Biochemist: The target is a Brix domain-containing protein, or possibly one domain of it, and the binder is an antibody Fv.

Target: MNVKHLSISNYQDIQKISSSVKIIHLRKFASIKLIKKILKKNSGIEKISLSKYVYTRSNSHVFDFIEDNDIEVSIRNKGPGRPNLLETIRI

Starting binder: VH: EVQLVQSGAEVKKPGSSVKVSCKASGYTDTGTHISWVRQAPGQGLEWMGEIARFLGKVYYAQKFQGRVTITADESTSTAYMELSSLRSEDTAVYYCARFTVSKEDLDYWGQGTLVTVSS VL: NFMLTQPHSVSESPGKTVTISCTRSSGSIDDHDVQWYQQRPGSAPTTVIYRYDERASGVPDRFSGSIDSSSNSASLTISGLKTEDEADYYCQSYDESFDDDVFGGGTKLTVL

Predicted starting complex, target first:
């Protein structure tokens, strides 16, 4: 399997996570429970990306937990034609 | 327990400005992550803008661009919304809110601040 | 911005069922989640439904949310209507093009 990126929207999508996945995009929400289930399925995840919408509506402790597991958090900026390279925020 | 506590009601003259505060208590990450929604008497909810935590960005509804300024003071966990060039149609209840999309968290709404613009 | 269109008012008798629609004018209702808020007179709004169909904590089972992609709409359904359900109801979604929240115009529910 050559899938390196996977978007998930709900808990049922976790079953789609294979050992080859490196980057998870959270389409709908982020929670510590969701992240724990993702990492239980594949402990080799390197990056979790999400929209500004999901980021601003998530508890900040979720992102602390992700970074404590040595996973990069990335925020996609949907502004016209410009990726936001400064959106990697967590320590 | 988390609360969003807003400043008191204000009466303003047309052409002036108002600055409404929204203090977060019991929840350390809410003071810089606040949306503002207003509601004119007998009318619906109208999104004004938000301050996005850690992005250092503020987003404004197009209708209010140039008249609204949203800021936050992290040291006091307080967000502010300032509306300038007030008109009588700006008479409304102004709410601050902390929205979520996870049922593991709760939305929080401030109690609302009535701003009356009258000549 | 797209618009979210709701009926201005609906009414129904206690014990009956009401459905409040929320139709998106452009783009797809599937693009971003829809929340539903209840606002009783003199009070701040409270959330009743997250992400189309997930009840907020403490919300009775008789409140449910749904989506219909073919009509580009979301719906709030309240069964077993009680007089305490009399309130204004708002749907809300997100416009990714502008990074804006969008509220529906609101629906006044009367329980007669």

Where do they meet?

Structural biologist: At a patch of helices and loops, where basic residues such as Lys28, Lys52 and Arg57 accompany the aromatic Phe29, Tyr53 and Tyr55. Target residues have no prefix, H: and L: mark the binder's heavy and light chains, and each chain is numbered sequentially. All structures and outcomes here are computed, with no experimental confirmation.

Biochemist: What does H:Glu50 to Tyr do in CDR-H2?

Structural biologist: The mutant ranks about the same, so the start remains our baseline. Salt bridges to Lys52 and Arg57 give way to packing against Thr56. Meanwhile, L:Asp99 pairs with Lys52, which may offset the loss.

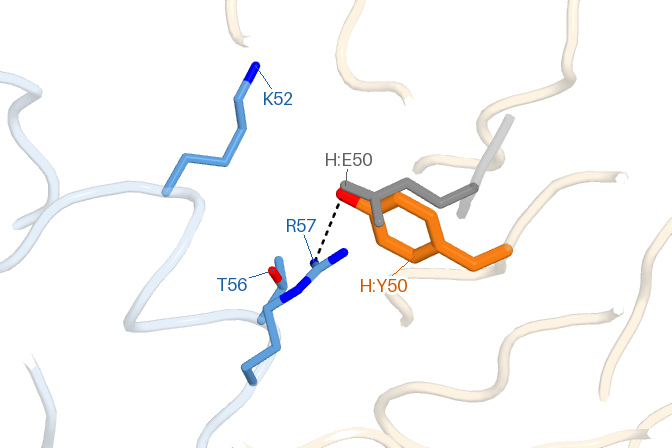
H:Glu50 to Tyr, with the old side chain gray, the new one orange, and target Lys52, Thr56 and Arg57 blue. Each close-up shows one of several predicted models, with close polar atoms joined by dashes; a bond that most other predictions lack is treated as absent in the text.

Biochemist: And H:His33 to Ser, in CDR-H1?

Structural biologist: Predicted affinity rises sharply, making this the baseline. Both residues touch Thr56 and hydrogen-bond to its backbone, but the pose shifts, and H:Thr30 replaces H:Asp29 at Ser60 while also bonding to Asn59. The smaller side chain may let the loop settle more comfortably.

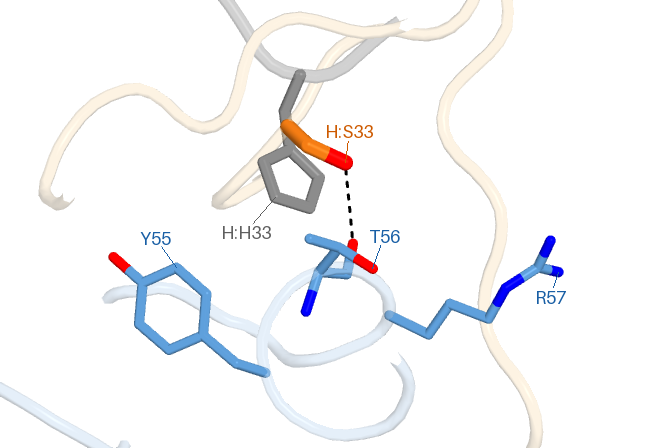
H:His33 to Ser beside target Tyr55, Thr56 and Arg57.

Biochemist: What about H:Asp105 to Ser, in CDR-H3?

Structural biologist: It ranks far worse, so aspartate stays. The aspartate hydrogen-bonds to the backbone of Asn59. Serine may be too short to do so, but the mutant cannot be placed reliably, leaving its contacts unknown.

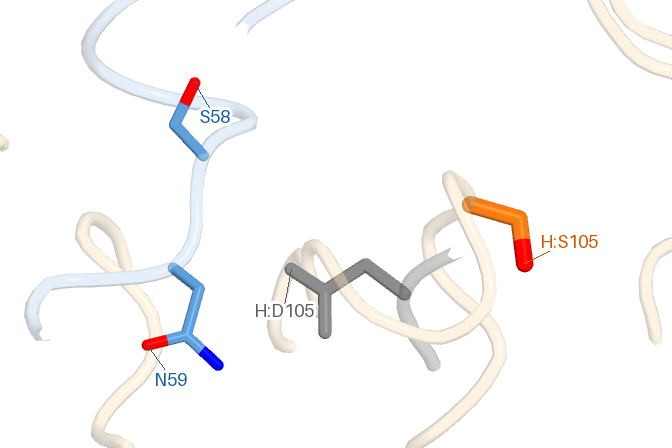
H:Asp105 to Ser, overlaid on the baseline pose near target Ser58 and Asn59.

Biochemist: How does H:Tyr59 to Trp fare in CDR-H2?

Structural biologist: The predicted effect is neutral, and tyrosine remains. The larger ring still lies against Lys52 and also reaches Thr56, while H:Leu55 loses touch with Ile75. The gains and losses may cancel.

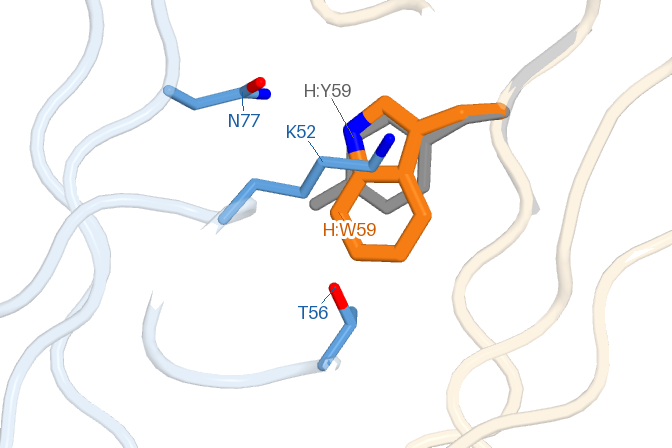
H:Tyr59 to Trp near target Lys52, Thr56 and Asn77, with the old binder overlaid on the new pose.

Biochemist: And H:Glu104 to Trp, in CDR-H3?

Structural biologist: That mutant is far less likely to bind, by the model, and is dropped. Glutamate hydrogen-bonds to Tyr11 and Ser31, and a bulky indole probably suits those hydroxyls poorly. The mutant's pose is too uncertain to confirm this.

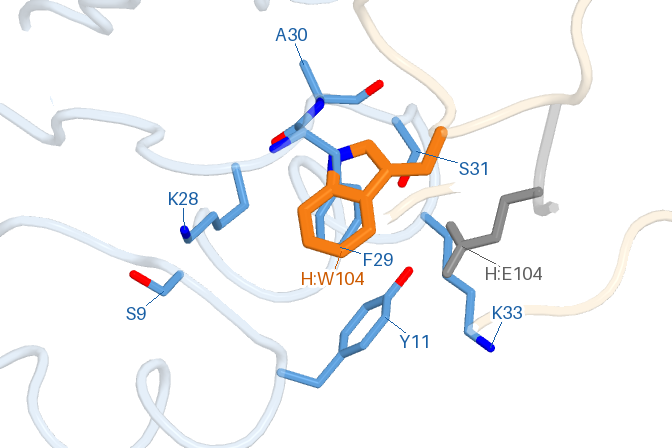
H:Glu104 to Trp, overlaid on the baseline pose near target Tyr11, Phe29 and Ser31.

Biochemist: What happens with L:His32 to Met, in CDR-L1?

Structural biologist: It is expected to be a stronger binder, and the substitution joins H:Ser33 in the baseline. Both side chains rest against Tyr53, but flexible, nonpolar methionine may fit the ring better. The pose also moves, returning Ser60 from H:Thr30 to H:Asp29.

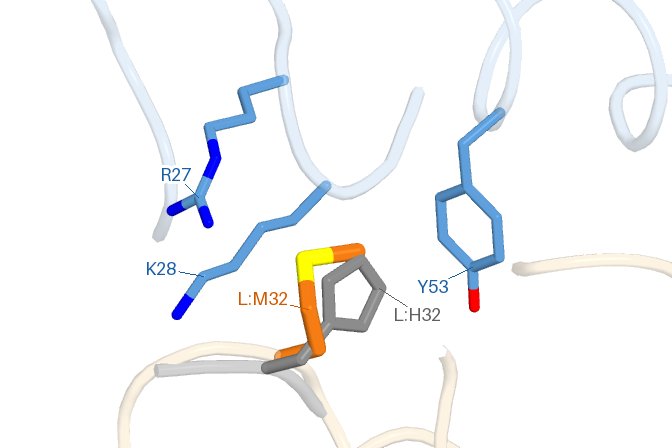
L:His32 to Met near target Arg27, Lys28 and Tyr53, with the old binder overlaid on the new pose.

Biochemist: What about H:Lys103 to Pro, in CDR-H3?

Structural biologist: Predicted affinity falls, so lysine stays. It has no consistent target partner, whereas proline touches Phe29. However, the binder shifts and H:Asp29 leaves Ser60 to H:Thr30. Constraining the loop's backbone may cost more than the new contact provides.

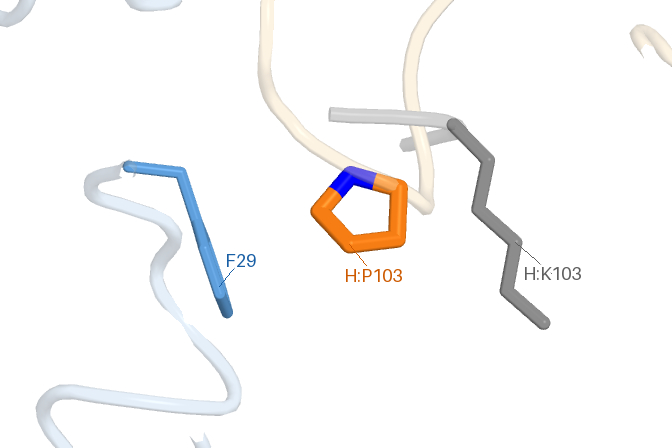
H:Lys103 to Pro beside target Phe29.

Biochemist: And H:Val101 to Asp, in the same loop?

Structural biologist: The predicted effect is strongly negative, and the baseline holds. Valine nestles among Phe29, Tyr53 and Arg57. In a shifted pose, aspartate retains the packing and backbone hydrogen bond with Arg57 but loses both rings. This suggests the spot prefers a hydrophobic group despite the nearby positive charge.

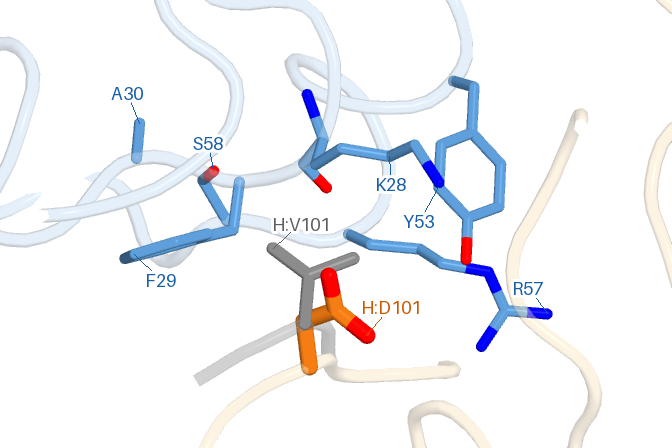
H:Val101 to Asp among target Phe29, Tyr53 and Arg57.

Biochemist: How does L:Asp99 to Leu fare in CDR-L3?

Structural biologist: It ranks worse and is set aside. Aspartate only grazes Lys52. Leucine bonds to that lysine through its backbone and touches Asn77 as the pose moves. Losing a negative charge beside Lys52 may outweigh those additions.

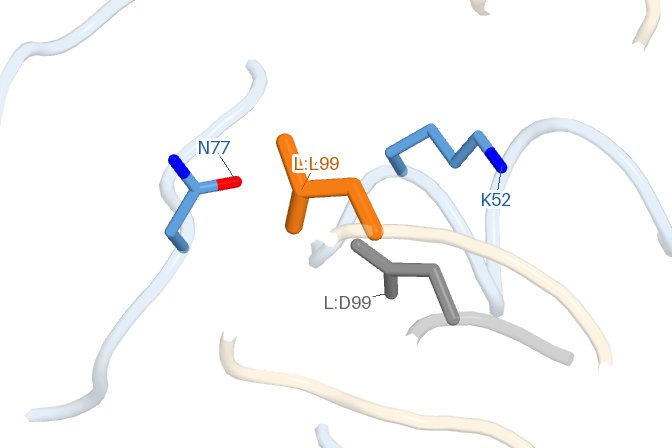
L:Asp99 to Leu near target Lys52 and Asn77.

Biochemist: What does L:Arg51 to Asn do in CDR-L2?

Structural biologist: The mutant is expected to be a much weaker binder, so arginine remains. Arginine lies against Phe29, while asparagine finds no lasting contact, probably for lack of reach. L:Asp31 also loses its backbone hydrogen bond to Lys28.

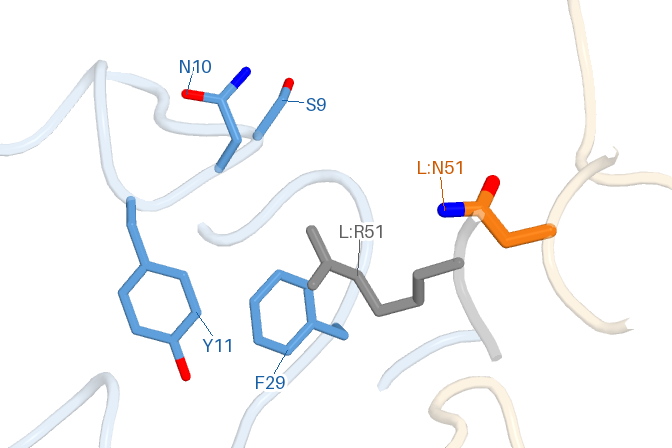
L:Arg51 to Asn near target Ser9, Asn10, Tyr11 and Phe29.

Biochemist: And L:Arg51 to Val?

Structural biologist: Predicted affinity falls steeply, leaving the baseline unchanged. Valine loses Phe29 too. Since polar and nonpolar replacements both suffer, arginine's length and its flat, charged tip, well suited to an aromatic ring, probably matter.

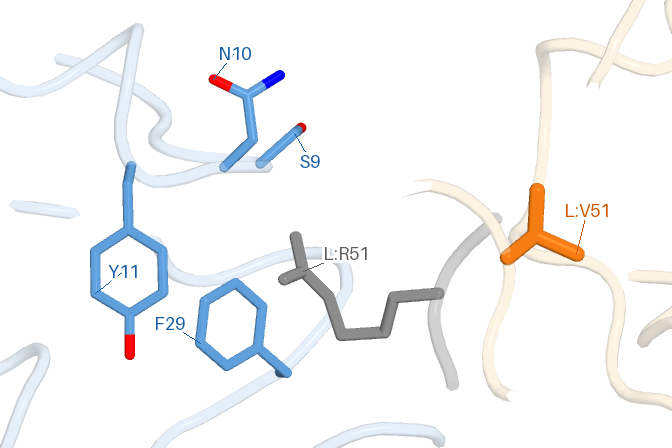
L:Arg51 to Val near target Ser9, Asn10, Tyr11 and Phe29.

Biochemist: What about H:Val101 to Ile, in CDR-H3?

Structural biologist: It ranks about level, so valine stays. Isoleucine preserves the contacts with Phe29, Tyr53 and Arg57 and adds Val54. That fits a hydrophobic preference, with no evident reward for the extra carbon.

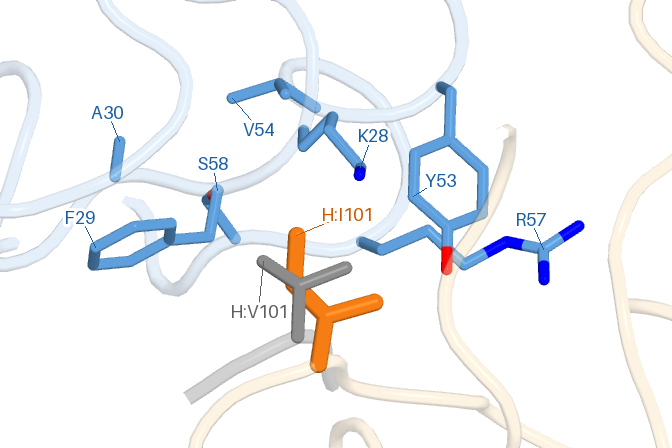
H:Val101 to Ile among target Phe29, Tyr53, Val54 and Arg57.

Biochemist: And H:Asp105 to Leu, further along that loop?

Structural biologist: By the model, it is much less likely to bind, and it is not kept. In this baseline, aspartate only brushes Ser58 and Asn59. Leucine packs against both, while Ser60 passes from H:Asp29 to H:Thr30. These contacts hardly explain the drop, but together with the serine mutant, it suggests the carboxylate matters.

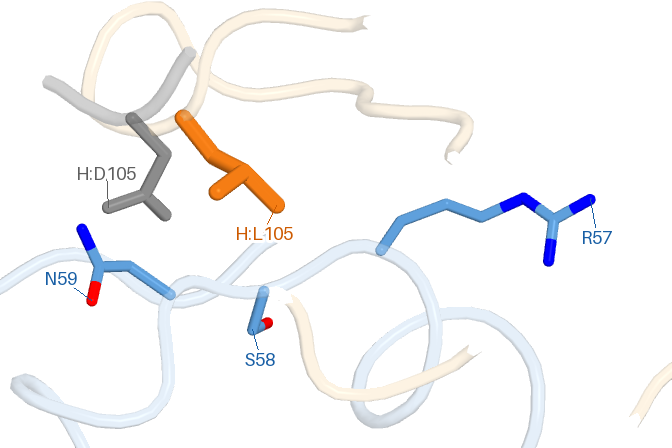
H:Asp105 to Leu beside target Arg57, Ser58 and Asn59.

Biochemist: What does H:Phe54 to Arg do in CDR-H2?

Structural biologist: The predicted effect is positive, and this becomes the baseline. Phenylalanine leans on Tyr55. Arginine keeps that contact, reaches Phe63 and hydrogen-bonds to the backbones of Tyr55 and Ser58. This combination may outweigh losses elsewhere, including the salt bridge between H:Glu50 and Lys52.

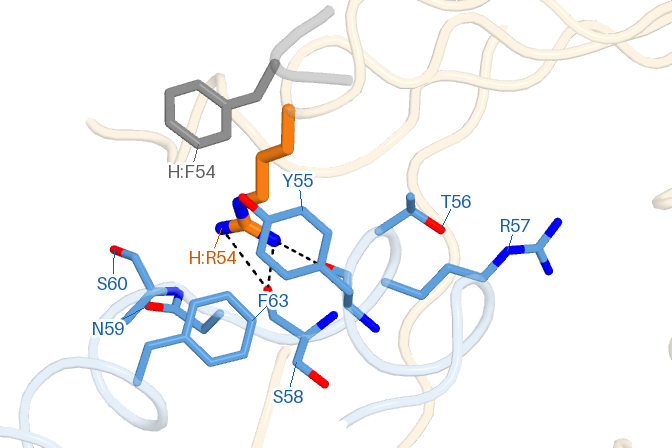
H:Phe54 to Arg near target Tyr55, Ser58 and Phe63.

Biochemist: And H:Arg54 to Gly?

Structural biologist: It ranks worse, so arginine is retained. Glycine merely skims Tyr55 and Ile89, giving up arginine's hydrogen bonds and its contact with Phe63. That supports a role for a long side chain that donates hydrogen bonds.

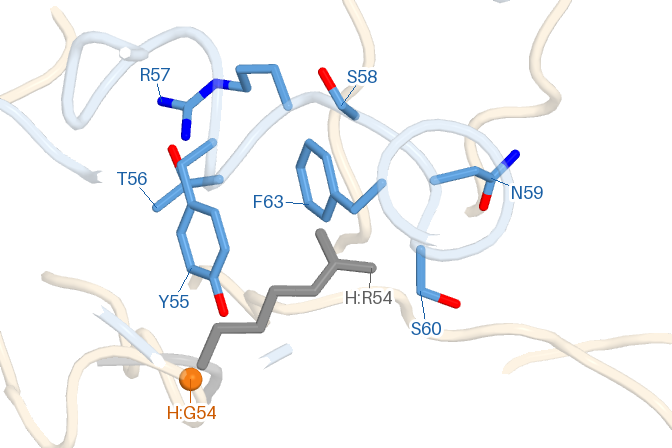
H:Arg54 to Gly near target Tyr55, Ser58 and Phe63.

Biochemist: Which design ranks best overall?

Structural biologist: The one combining H:His33 to Ser, L:His32 to Met and H:Phe54 to Arg. It ranks far better than the start, and its interface is predicted with confidence.

Its sequence: VH: EVQLVQSGAEVKKPGSSVKVSCKASGYTDTGTSISWVRQAPGQGLEWMGEIARRLGKVYYAQKFQGRVTITADESTSTAYMELSSLRSEDTAVYYCARFTVSKEDLDYWGQGTLVTVSS VL: NFMLTQPHSVSESPGKTVTISCTRSSGSIDDMDVQWYQQRPGSAPTTVIYRYDERASGVPDRFSGSIDSSSNSASLTISGLKTEDEADYYCQSYDESFDDDVFGGGTKLTVL

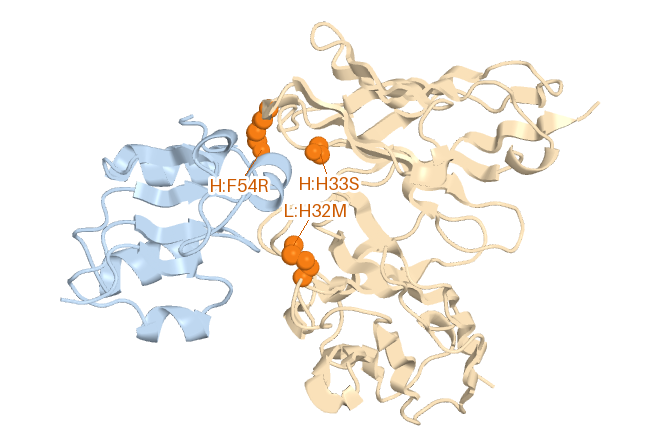
The final complex, with the target pale blue, the binder pale orange, and H:Ser33, H:Arg54 and L:Met32 as orange spheres.

Biochemist: What does this target want from a binder?

Structural biologist: The predictions favor covering its aromatic rings: valine or isoleucine at H:101 against Phe29 and Tyr53, methionine at L:32 against Tyr53, and arginine at L:51 against Phe29. They also favor hydrogen bonds to the target's backbone, from a small serine at H:33 to Thr56 and a long arginine at H:54 to Tyr55 and Ser58. Acidic residues are preferred over the alternatives tried at H:104, H:105 and L:99, while H:50 and H:59 each tolerate an aromatic substitution.

They argue against removing those three acids, putting a negative charge at H:101, shortening the arginines at L:51 and H:54, or placing proline at H:103. Added contact alone is a poor guide, since several mutants gain packing and still rank the same or worse.